Interviewer: A phenylalanine stands out among the valines and acidic residues of this site on glycine cleavage system H protein.

The target sequence is: MLKFTAEHEWLKFEGDIATVGITSHAAEQLGDLVFVELPEVGATFAKDGDAATVESVKAASDVYCPLDGEVVEINQAIVDDPSLVNSDPQGAGWFFKLKLSNAADAETLLDEAAYKELIA

The starting minibinder, 89 residues long, is: SNNYSEEDIREFLREVRAFYEAVLRESDDEQFRNVAEKMLELVDEYDRTKDLEIFENVARIYFAIIDRYDRKYGGGYVERNRGYRERFQ

Co-folded model of the target and the binder:
Amino acid sequence: MLKFTAEHEWLKFEGDIATVGITSHAAEQLGDLVFVELPEVGATFAKDGDAATVESVKAASDVYCPLDGEVVEINQAIVDDPSLVNSDPQGAGWFFKLKLSNAADAETLLDEAAYKELIA
Amino acid sequence: SNNYSEEDIREFLREVRAFYEAVLRESDDEQFRNVAEKMLELVDEYDRTKDLEIFENVARIYFAIIDRYDRKYGGGYVERNRGYRERFQ
Repeated sequence: MLKFTAEHEWLKFEGDIATVGITSHAAEQLGDLVFVELPEVGATFAKDGDAATVESVKAASDVYCPLDGEVVEINQAIVDDPSLVNSDPQGAGWFFKLKLSNAADAETLLDEAAYKELIA
Repeated sequence: SNNYSEEDIREFLREVRAFYEAVLRESDDEQFRNVAEKMLELVDEYDRTKDLEIFENVARIYFAIIDRYDRKYGGGYVERNRGYRERFQ
């Protein structure tokens, strides 16, 4: 199941675990990333907490935690090579995996059609 | 708007270059090494064009990177650059 936020994050769900990243739209708006800072495994966040930071040659941005949860895995590959976020944002460019405090919270997010309407 | 003297910019960018060159000599962290290479190129572009928007991006990234570098390695770069941060951030 794939969901989106108005802040240009995507979530792919497997039960109560969500894989989180930024959309291709966000990656294009930021430009080439040069630095990514990810949360620690085990960190807990409320929705909209500052989970990650990205720096590009022309901007800095926070990546907010999209739902309440605990970080259970991070993608070290994008720390080692931030360009993966630009080249494959919804695949190899994923940021972290979040164990949801409440799996029903996924219902509050945008589906793909609603997200495409938002960015049109 | 700020009216930075070219001499003040040149003095600061000497420190910026020295930092990124030290990163390339001393760090085994691929992310720091990659940002160092990209930022040295951006500083060279500033030197060629004198475009203040490029300078402002160089300064922003430099201050962000030294914060992170000191957390990992303890190099004292944040304290050494406190005056530059107040002037150029």

How do they meet?

Designer: Binder helices 2 and 3 lie against the target strand carrying that phenylalanine, F35, and the stretches around target V57 and V79. All structures and binding effects here are computed and would need confirming by experiment.

Interviewer: Binder I61, on helix 3, rests against target V57. Is the I61F variant predicted to bind more strongly?

Designer: No, it appears to bind far more weakly. No reliable bound arrangement emerges, so I can only infer that the ring is too bulky for the space beside that target loop.

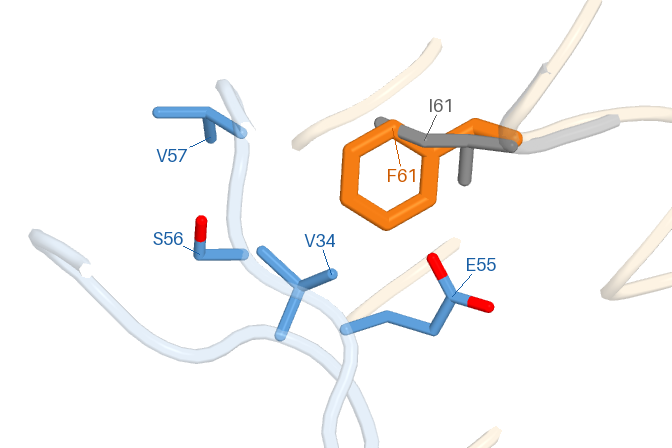
I61F is overlaid on the earlier pose, with the old side chain gray, the new one orange and target V34, E55, S56 and V57 blue. Throughout, dashed lines are the polar contacts of just the one model drawn; the text goes by what most predictions agree on, which may be fewer bonds.

Interviewer: Binder Q31, on helix 2, touches target F35 and V79 and hydrogen-bonds to the backbone of V36 and V79. Is Q31F worse at binding than the start?

Designer: Yes, it is predicted to be far worse. Its placement is uncertain, but phenylalanine cannot make the amide's hydrogen bonds, which is a plausible cause.

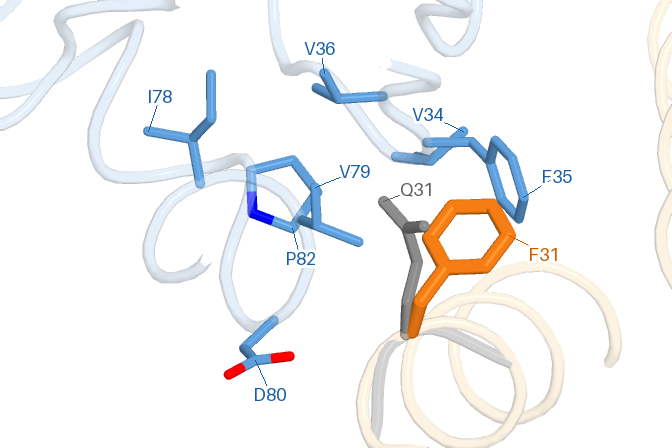
Q31F is overlaid on the earlier pose near target F35, V36 and V79.

Interviewer: Binder V35, on helix 2, sits against target V34. Can I order V35W without worrying about losing binding?

Designer: No, predicted binding drops sharply. There is no trustworthy pose to inspect, though such a large ring may hold the helix away from the target strand.

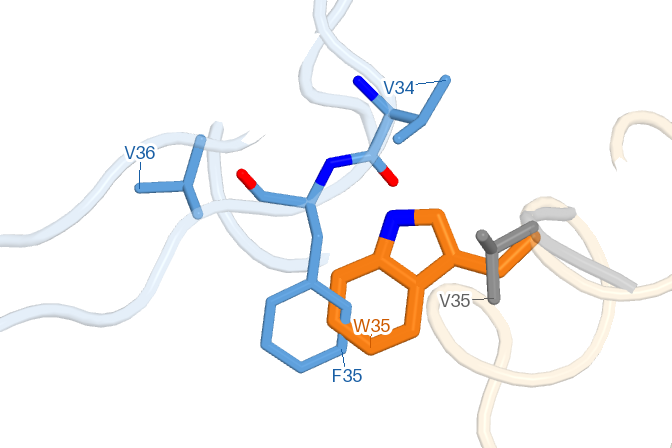
V35W is overlaid on the earlier pose beside target V34, F35 and V36.

Interviewer: Binder N57, on helix 3, grazes target V57 and K58. Imagine a version differing only by N57H. How would its affinity compare?

Designer: Its computed affinity is much lower, with no dependable placement. The ring may fit poorly against the loop, but those faint contacts don't explain so large a loss.

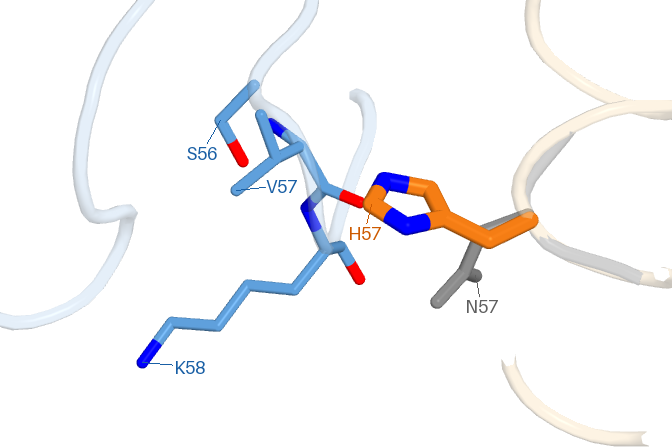
N57H is overlaid on the earlier pose beside target S56, V57 and K58.

Interviewer: Binder N34, on helix 2, just reaches target D80. Is the effect of N34K on affinity positive, negative or null?

Designer: Essentially null in the prediction, so the start remains the best design so far. The lysine meets target D81, while binder K38 and R68 gain salt bridges to target D32 and E55, respectively. Exposed charge pairs may gain little over contact with water.

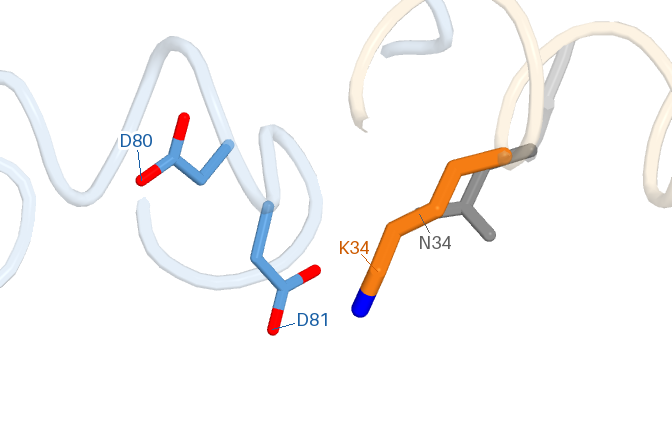
N34K is shown with target D80 and D81.

Interviewer: Binder E30, on helix 2, brushes target D80. How should E30P rank against the start?

Designer: Far above it in predicted binding, and the edit is kept. Proline settles against target D80, and binder V35 gains contact with target F35. Removing a negative charge near an aspartate probably helps, and proline may also steady the beginning of the helix.

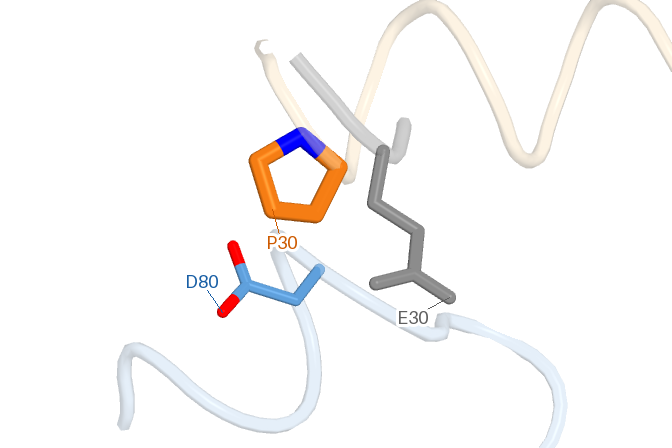
E30P is shown with target D80.

Interviewer: Binder I65, on helix 3, leans on target F35. Is adding I65V predicted to strengthen binding?

Designer: No, this variant appears to bind more weakly, so isoleucine stays. Valine is a carbon shorter and hardly reaches the ring, which likely costs hydrophobic contact.

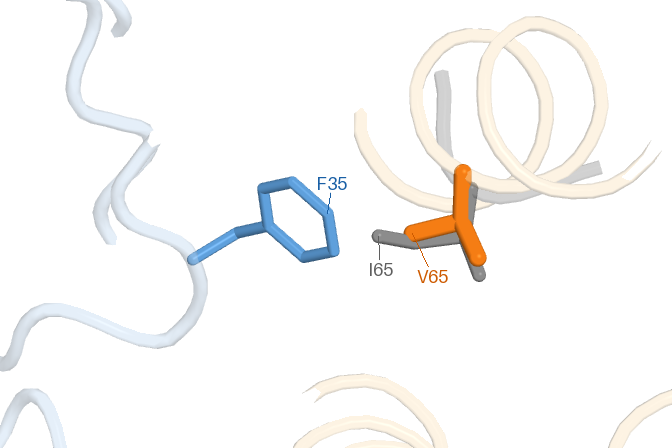
I65V is shown with target F35.

Interviewer: Binder R68, on helix 3, contacts target F35 and E37, forming a salt bridge with the latter. Is R68A worse at binding than the best design so far?

Designer: No, it is predicted to be better, and it joins E30P. Alanine gives up the salt bridge but still touches target F35. Perhaps a compact, helix-favoring residue suits this spot better than a long, flexible one.

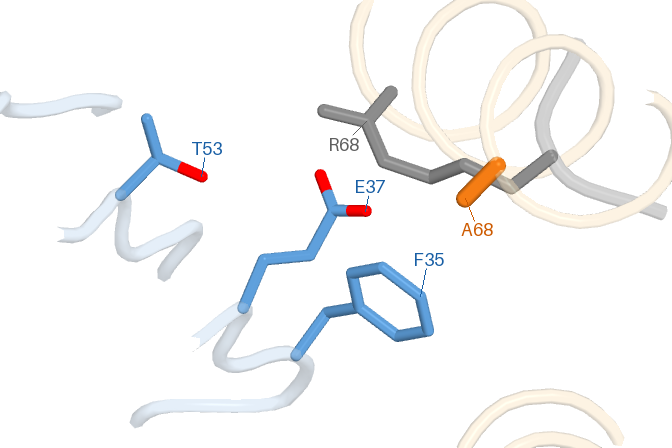
R68A is shown with target F35, E37 and T53.

Interviewer: Binder V35 now lies against both target V34 and F35. Can I order V35A without risking binding?

Designer: Yes, binding is expected to improve, and this edit is carried forward too. Alanine only skims those residues, and binder I61 loses a contact with target V34. However, binder N34 and K38 gain hydrogen bonds to the backbone of target D80 and L33, respectively, and binder M39 meets target V34. A smaller side chain may let the helix sit closer, which also fits the tryptophan result.

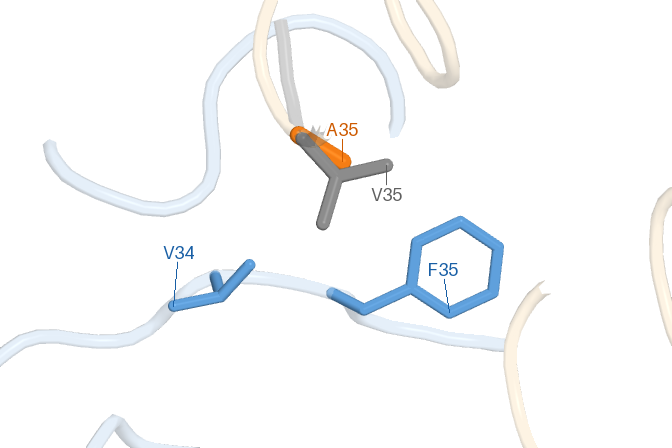
V35A is shown with target V34 and F35.

Interviewer: In this design, binder Q31 touches target F35 and V79 and bonds to the V36 backbone. With Q31F as the only difference, how would affinity compare?

Designer: Modelled affinity is again much lower, and the pose is unresolved. The intervening edits apparently do nothing to make a ring an acceptable substitute for the amide.

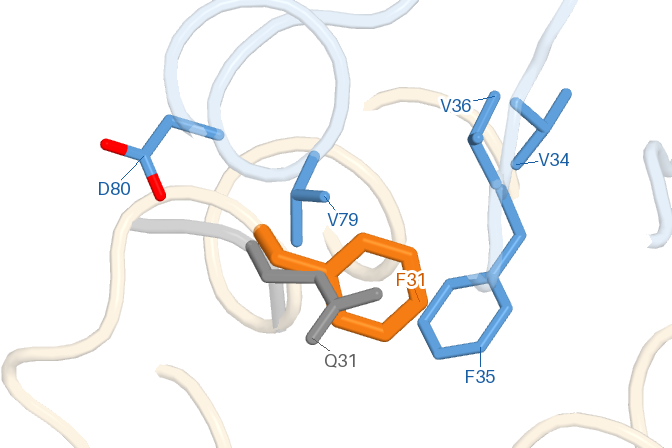
Q31F is overlaid on the earlier pose near target F35, V36, V79 and D80.

Interviewer: Binder R60, on helix 3, forms a salt bridge with target E55, hydrogen-bonds to the backbone of S56 and A59, and touches A59 and A60. Is the effect of R60Y positive, negative or null?

Designer: Negative for predicted affinity. Tyrosine keeps only the contact with target A60, and binder I61 parts from target V57. The ring seems unable to replace arginine's charge and hydrogen bonds.

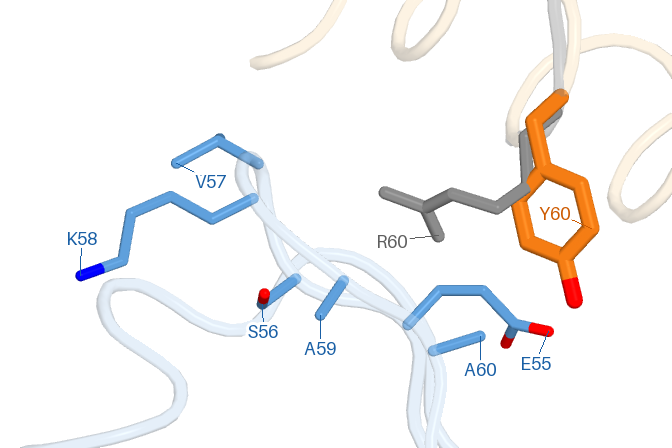
R60Y is shown with target E55, S56, A59 and A60.

Interviewer: Binder I65 still meets target F35. With both new alanines in place, how should I65V rank against the best design so far?

Designer: About level in computed binding, so it is not adopted. This time valine does reach the ring, perhaps because the helices sit differently, which could explain why the earlier penalty disappears. Binder N34 loses its bond to target D80 and binder I61 its contact with target V57, without evident cost.

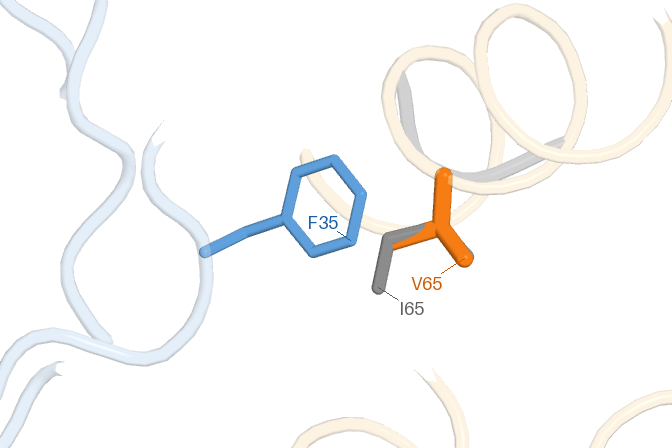
I65V is shown beside target F35.

Interviewer: Binder N34 hydrogen-bonds to the backbone of target D80 in the best design so far. Is N34K predicted to bind more strongly here?

Designer: No, it appears to bind far more weakly, with no convincing pose. Lysine was tolerated when this position made little contact, so a closer fit may leave it no room. The lost bond alone is an unlikely explanation, since I65V sheds it harmlessly.

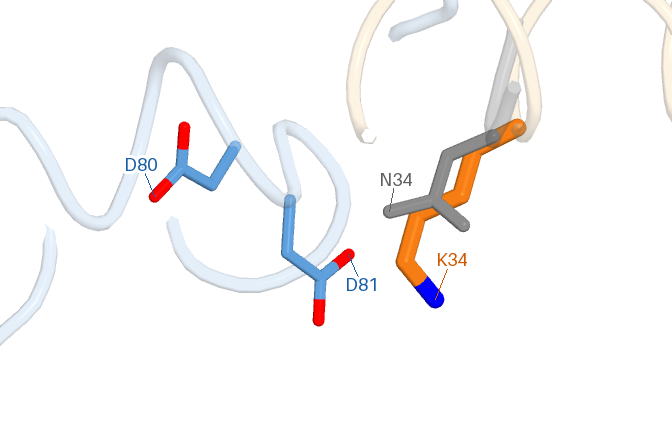
N34K is shown beside target D80 and D81.

Interviewer: Binder K38, on helix 2, bonds to the backbone of target L33 and lies along V34. Is K38I worse at binding than the best design so far?

Designer: Yes, far worse by prediction. Isoleucine makes only glancing contact with target L33, V34 and V57. Binder N34 also loses its bond to target D80, and binder L42 leaves target V57. Lysine's reach and polar tip both seem useful here.

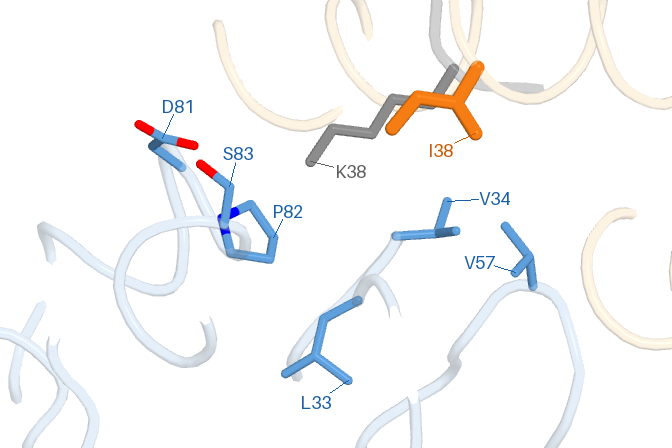
K38I is shown with target L33, V34 and V57.

Interviewer: Binder Q31 has its contacts with target F35 and V79 and its bond to the V36 backbone. Can I order Q31M without worrying about binding?

Designer: No, binding is expected to fall steeply. Methionine still touches both side chains but cannot make that bond. Binder F32 loses target F35, although binder I61 and A64 pick up target V34 and F35, respectively. Together with Q31F, this suggests that hydrophobic contact cannot replace the amide.

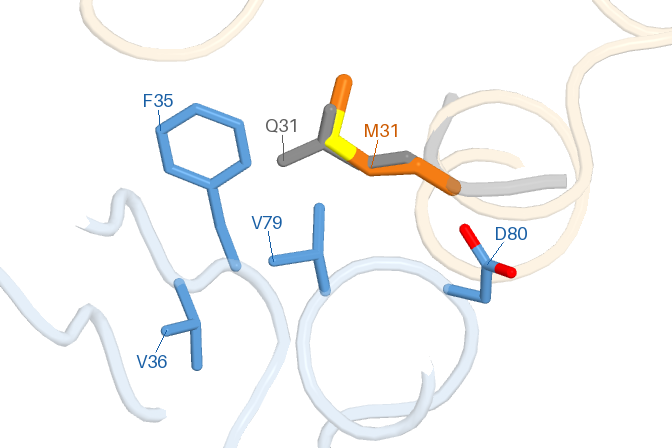
Q31M is shown with target F35, V36, V79 and D80.

Interviewer: Binder R60 pairs with target E55 and engages S56, A59 and A60. Imagine changing only that residue, with R60D. How would affinity compare?

Designer: Predicted affinity is much lower. Aspartate makes no lasting contact with the target, and binder I61 loses target V57. It is short and probably repelled by target E55, which may be why it costs more than tyrosine.

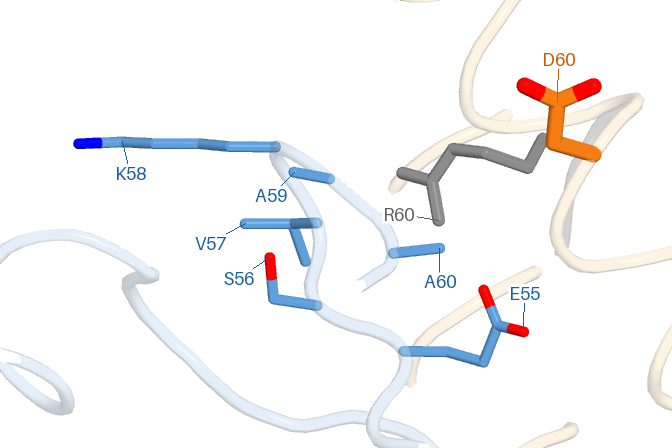
R60D is shown with target E55, S56, A59 and A60.

Interviewer: Which design comes out best overall?

Designer: The one carrying E30P, V35A and R68A. Its predicted binding is far better than the start's, and its interface is modelled with confidence.

Its sequence is: SNNYSEEDIREFLREVRAFYEAVLRESDDPQFRNAAEKMLELVDEYDRTKDLEIFENVARIYFAIIDAYDRKYGGGYVERNRGYRERFQ

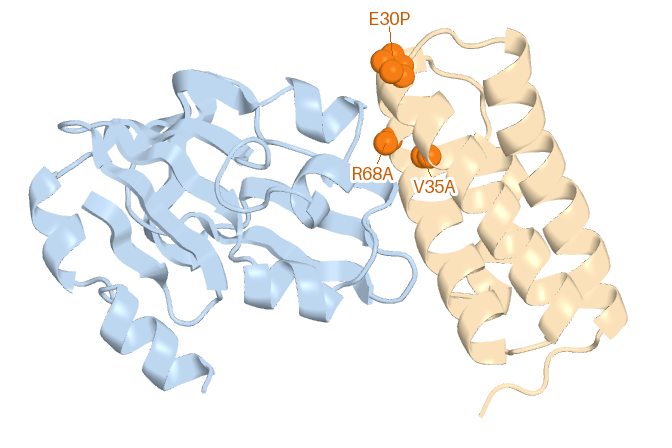
The final complex shows the target in pale blue and the binder in pale orange, with the E30P, V35A and R68A side chains as orange spheres.

Interviewer: What does this target want from a binder?

Designer: The predictions favor a hydrophobic center with well-placed polar anchors. Binder F32, I65 and A68 gather around target F35, binder M39 meets target V34, and binder L42 and I61 cover target V57. Binder Q31, N34, K38 and N57 hydrogen-bond to the target backbone, as does R60, which also pairs with target E55. Binder R71 pairs with target E37, though no variant tests it.

On the binder, they favor proline at 30 and alanine at 35 and 68, even at the price of a salt bridge. They argue against bulky rings at 35, 57 and 61, hydrophobic replacements at 31 and 38, and tyrosine or especially aspartate at 60. Lysine at 34 and valine at 65 are each harmless in one setting and costly in another, so asparagine and isoleucine are the safer choices there.